# Fitting a minibinder to a NadR/Ttd14 AAA domain

A valine stood out on the target's surface, a small hydrophobic side chain sharing a helix with a leucine and surrounded by lysines and acidic residues. The target was a NadR/Ttd14 AAA domain-containing protein from Gammaproteobacteria, and the binder was a helical design of 66 residues.

Target sequence, possibly one domain of the protein: MAKYIGIAGTHSTGKTTYFNELIKRAGDMGIKAVRIGDFATDCRNAGLPILEDHTFGSTLWIIASVIKSEIEAGIDADLVLVDRPVVDALGYLNAALEIQGREISLDQREYLESLVKFHSKRYDLILQTKLDETIELGEGRPENMKFRKLAAVNISAAFNDLKIRYIPAQSEAAKTAEGKILETIKASE

Starting binder sequence: MSFFEALRERLKEFENYPNYTDEQIYEAAKALEESGKLKPRRERGLRVAVDFIIEFGVEGLLDFLR

All structures and changes in binding described here were predicted by computation, not measured.

That valine was V153. Binder F52 lay against it and target K149 and L150, while binder F56 covered target L131, E133, K149 and V153. Binder L38 and F64 also met target L150. Around them, binder K39 and E55 formed salt bridges with target E103 and K130, respectively, and binder R44 and R47 both paired with target D161. Each trial mutated the current lead, meaning the best design up to that point.

## Trial 1

Changing V to R at position 48 and F to Y at position 64 was predicted to diminish binding. Binder V48, on helix 3, had grazed target E98, L150, V153 and N154, while binder F64, on helix 4, had rested against target K146 and L150. The variant could not be placed reliably. A long, charged arginine may have suited the partly hydrophobic patch poorly, but the tyrosine's hydroxyl could also have been responsible.

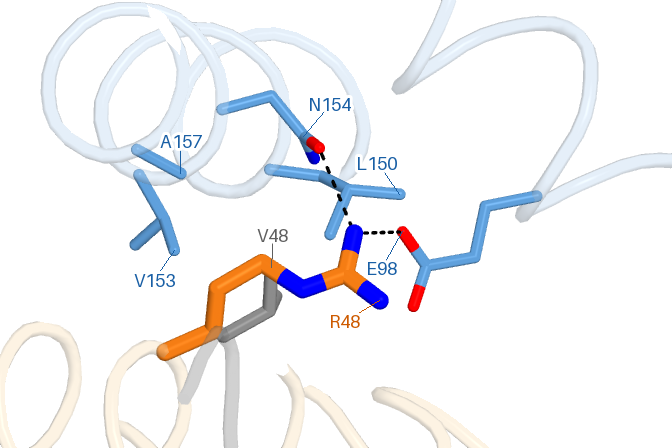
V to R at position 48, with the old side chain in gray, the new one in orange, and target E98, L150, V153 and N154 in blue. These views use one predicted model apiece and draw its polar contacts as dashes; the discussion ignores those that don't recur across predictions.

## Trial 2

Together, R to L at position 42, F to I at position 52 and E to D at position 55 diminished predicted binding. Binder R42, in a loop, had only brushed target E103, whereas binder F52 had covered the hydrophobic patch and E55 had paired with target K130. No dependable arrangement emerged. Isoleucine offers less surface than phenylalanine and aspartate has less reach than glutamate, so either might have loosened the fit.

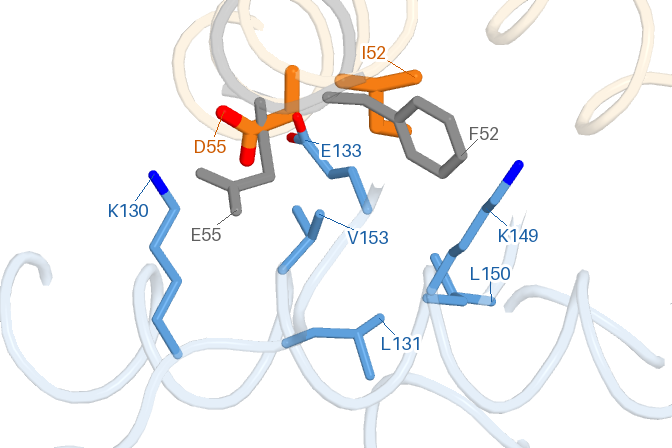
F to I at position 52 and E to D at position 55, near target K130, K149, L150 and V153.

## Trial 3

The pairing of F to Y at position 52 with F to I at position 64 was expected to diminish binding. Both original rings had leaned on target L150, and how their replacements sat was uncertain. Burying a hydroxyl at one position and losing a broad ring at the other were both plausible costs.

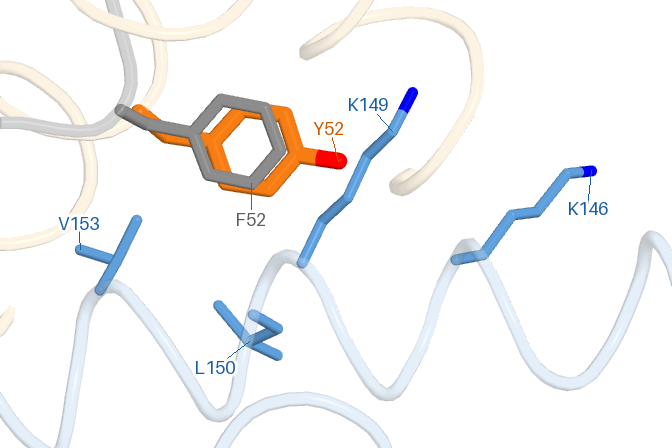
F to Y at position 52, beside target K146, K149, L150 and V153.

## Trial 4

A single mutation, V to I at position 48, was predicted to boost binding, and the variant became the current lead. Where valine had made only glancing contacts, isoleucine settled against target V153. Its extra carbon probably filled a small gap without adding polarity. The gain came even though binder F56 lost its contact with target E133.

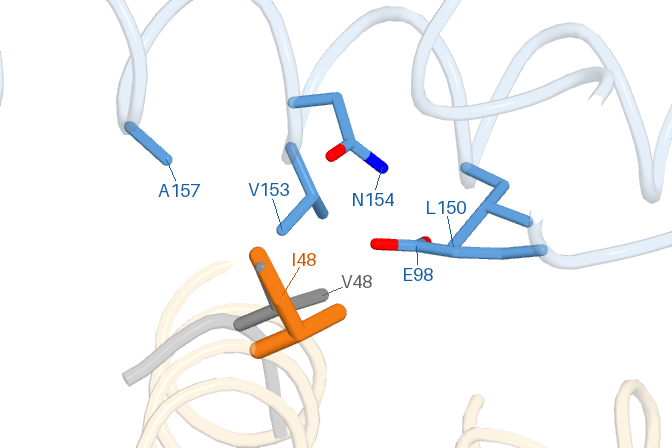
V to I at position 48, facing target E98, L150, V153 and N154.

## Trial 5

Predicted binding diminished sharply with R to T at position 44, I to Y at position 48 and F to W at position 52. In the current lead, binder R44 on helix 3 formed a salt bridge with target E98 and a hydrogen bond with target N154, while binder I48 and F52 shared target V153. The variant had no trustworthy placement. Larger rings may have crowded the patch, and threonine may have been too short to reach the arginine's partners.

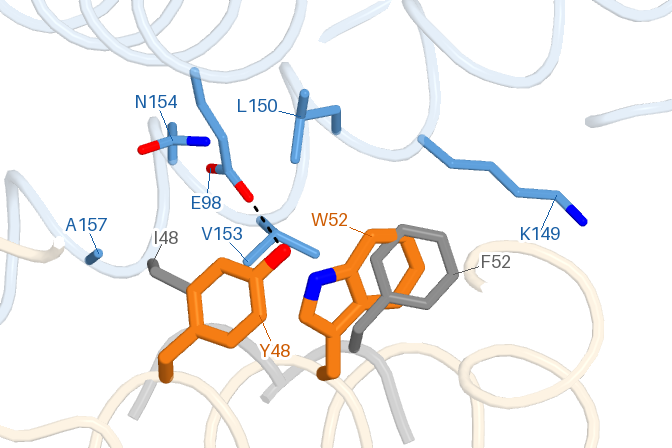
I to Y at position 48 and F to W at position 52, with target E98, K149, L150 and V153.

## Trial 6

On its own, F to V at position 56 was predicted to diminish binding greatly. This helix 3 ring had spanned target L131, K149 and V153, and without it the binder found no convincing position. Here the loss belonged to one mutation. Valine is also hydrophobic, which suggested that the site needed the size or flat shape of phenylalanine.

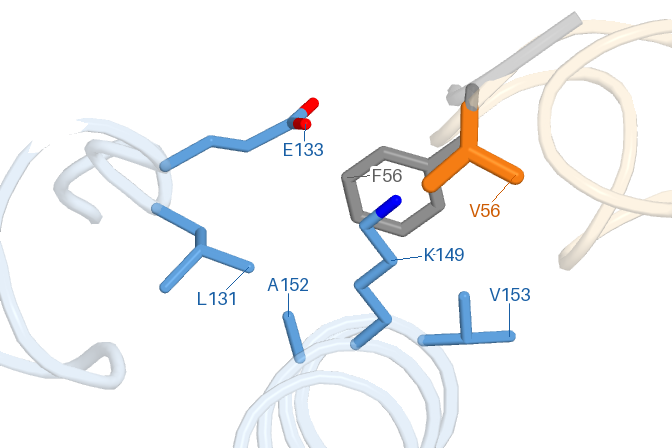
F to V at position 56, overlaid on the earlier design's pose, with target L131, E133, K149 and V153.

## Trial 7

Combining R to L at position 47 with D to E at position 63 diminished computed binding. Binder R47, on helix 3, had lain along target A157 and paired with target D161, but leucine kept no lasting contact. On helix 4, binder D63 had skimmed target K146, and glutamate merely skimmed K146 and K149. The lost salt bridge was the likelier cause, although the mutations were not tested separately.

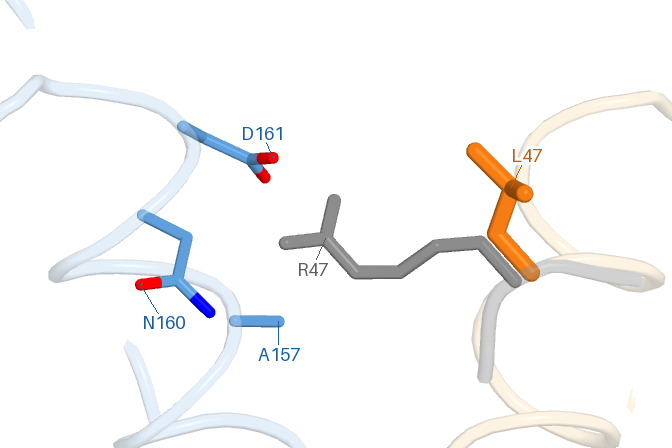
R to L at position 47, near target A157, N160 and D161.

## Trial 8

With F to R at position 56 and D to G at position 63, binding was predicted to diminish steeply. The complex was too uncertain to reveal new contacts. Arginine put a charge where the ring had met target L131, K149 and V153, and the lysine may have repelled it. Binder D63 had little contact to lose, but glycine could have destabilized its helix.

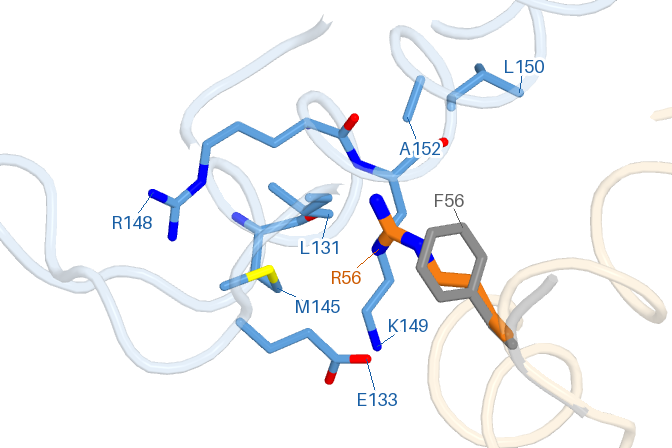
F to R at position 56, superimposed on the earlier design's pose, with target L131, E133, R148 and K149.

## Trial 9

Mutating F to D at position 64 and R to Q at position 66 greatly diminished predicted binding. Binder F64 had pressed against target K146 and L150, while the binder's terminal R66 had scarcely reached K146. No reliable model of the complex resulted. An acid near a lysine can look attractive, but lysine also has a hydrocarbon stem, and losing the ring that covered it probably mattered more.

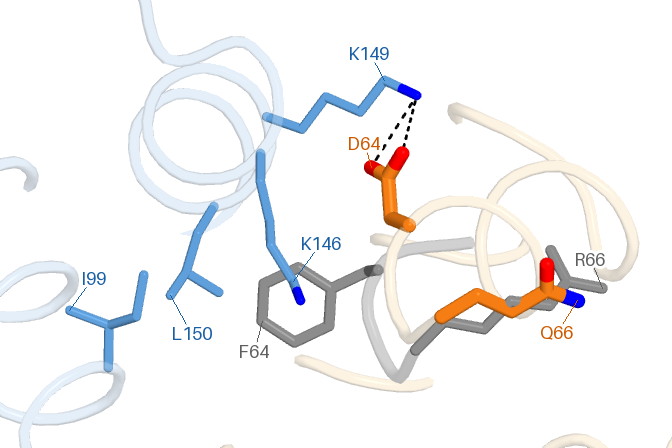
F to D at position 64 and R to Q at position 66, beside target K146, K149 and L150.

## Trial 10

The mutation E to Q at position 13 left predicted binding essentially unchanged, so the current lead stayed. This position on binder helix 1 made no persistent target contact with either side chain, consistent with its charge mattering little.

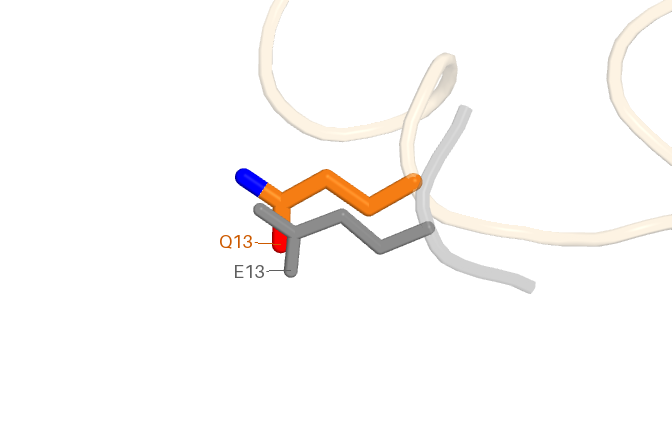
E to Q at position 13, with no target residue close enough to be drawn.

## Trial 11

Binding was predicted to diminish after R to K at position 42 and R to H at position 44. Binder K42 lost the arginine's faint contact with target E103. Binder H44 hydrogen-bonded to target E98, replacing both the salt bridge to that residue and the hydrogen bond to target N154. These reduced polar contacts may explain the result, even though binder F56 regained target E133.

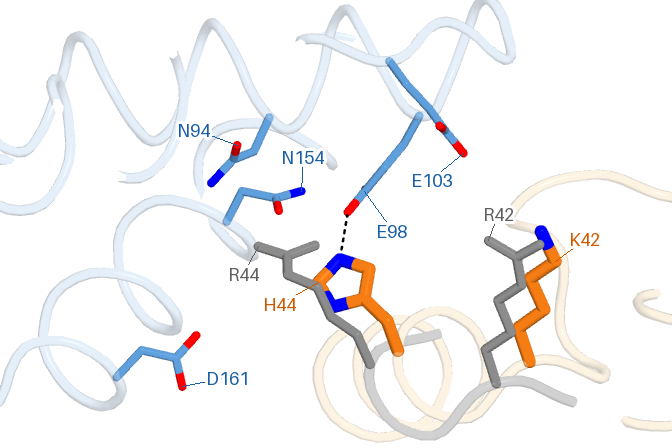
R to H at position 44 and R to K at position 42, with target E98, E103 and N154.

## Trial 12

Introducing E to Q at position 13, K to N at position 39 and R to Y at position 44 was predicted to boost binding, and all three passed into the current lead. Binder loop residue 39 gave up its salt bridge with target E103. Binder Y44 kept a hydrogen bond to target N154 but lost the salt bridge to target E98. Meanwhile, binder I48 gained packing against target E98 and N154.

A closer fit around position 48 may have outweighed the lost charge pairs, which often contribute little when exposed to water. The position 13 mutation had been neutral alone, pointing toward the other two without distinguishing between them.

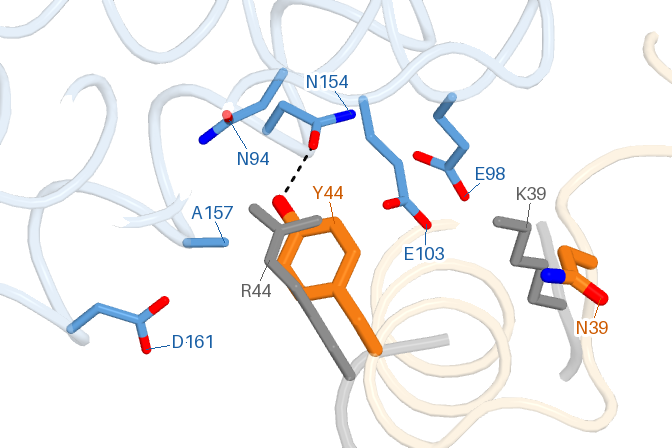
R to Y at position 44 and K to N at position 39, near target E98, E103, N154 and D161.

## Trial 13

Making F to Y at position 14 and L to F at position 46 boosted predicted binding, and the current lead took on both. Neither position, one in a binder loop and the other on helix 3, held a stable target contact before or after. The contacts therefore did not explain the gain, though an effect on the binder's own fold was possible.

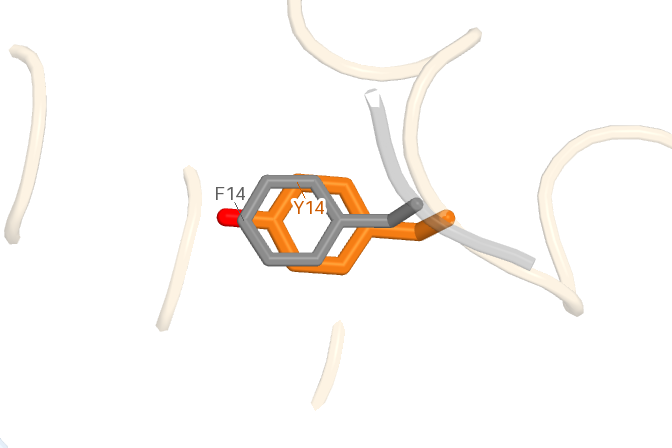
F to Y at position 14, with no target residue near enough to show.

## Trial 14

The combination of I to T at position 48 and F to V at position 56 was expected to diminish binding severely. Binder I48 had fitted against target E98, V153 and N154, and binder F56 against target L131, E133, K149 and V153. The variant's placement was unresolved. Valine at 56 had already caused a large predicted loss in an earlier lead, so any added cost of the smaller, polar threonine remained unknown.

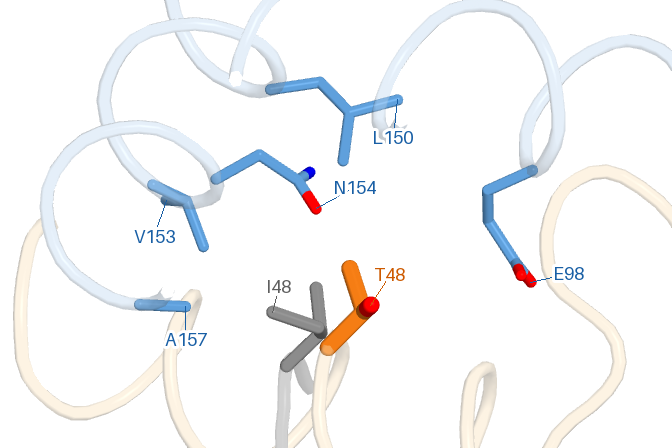
I to T at position 48, facing target E98, V153 and N154.

## Trial 15

Switching E to L at position 55 diminished modelled binding. The binder's helix 3 glutamate had formed a salt bridge with target K130, whereas leucine only grazed target V153. That marginal hydrophobic contact apparently could not replace the charge pair.

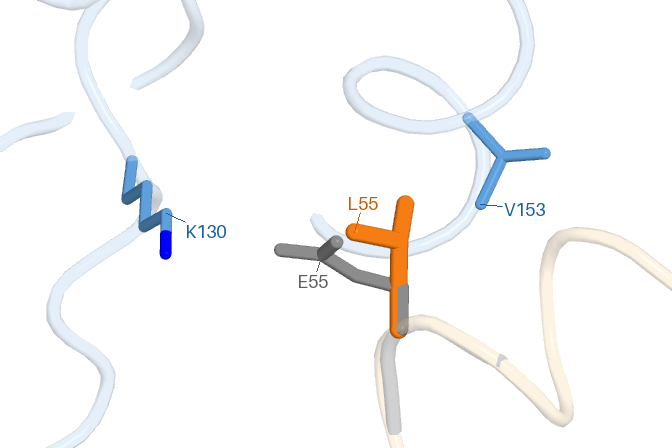
E to L at position 55, with target K130 and V153.

## Trial 16

Predicted binding held about steady with R to K at position 66, and the mutation was not kept. Both binder residues made a backbone hydrogen bond with target K146, and both were positively charged, which probably explained the tolerance.

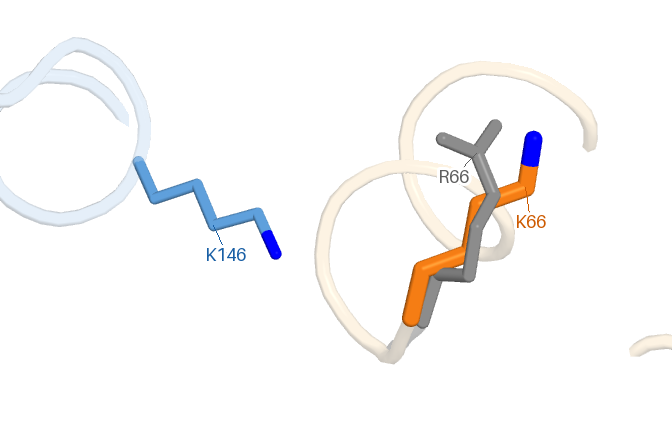
R to K at position 66, beside target K146.

## The resulting design

The best design came from trial 13 and was predicted to bind far better than the start, with a confidently modelled interface. Its new residues were Q13, Y14, N39, Y44, F46 and I48.

Final binder sequence: MSFFEALRERLKQYENYPNYTDEQIYEAAKALEESGKLNPRREYGFRIAVDFIIEFGVEGLLDFLR

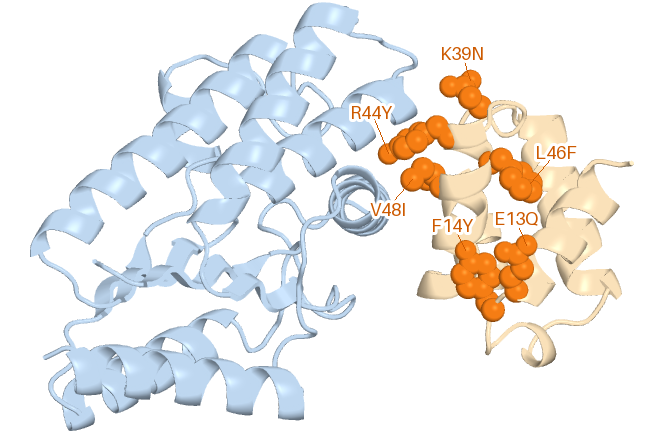
The whole final complex, with the target in pale blue, the binder in pale orange, and side chains that differ from the start as orange spheres.

## What this target wants from a binder

The predictions favored a closely fitted hydrophobic center over target L131, L150 and V153 and the stems of K146 and K149. The binder supplied it with isoleucine at 48 and phenylalanines at 52, 56 and 64, supported by L38. Single mutations backed the choices at 48 and 56, while the evidence for 52 and 64 came only from combinations.

At the rim, the predictions favored binder E55 opposite target K130, binder R47 opposite target D161, and a hydrogen-bonding residue at 44, such as tyrosine, that reached target N154. Binder Y14 and F46 were favored as a pair despite lacking steady target contacts.

The clearest changes to avoid were shrinking the ring at 56 and replacing the acid at 55 with a hydrophobic residue. Combinations that placed charged, more polar or bulkier side chains in the center were also consistently predicted to diminish binding.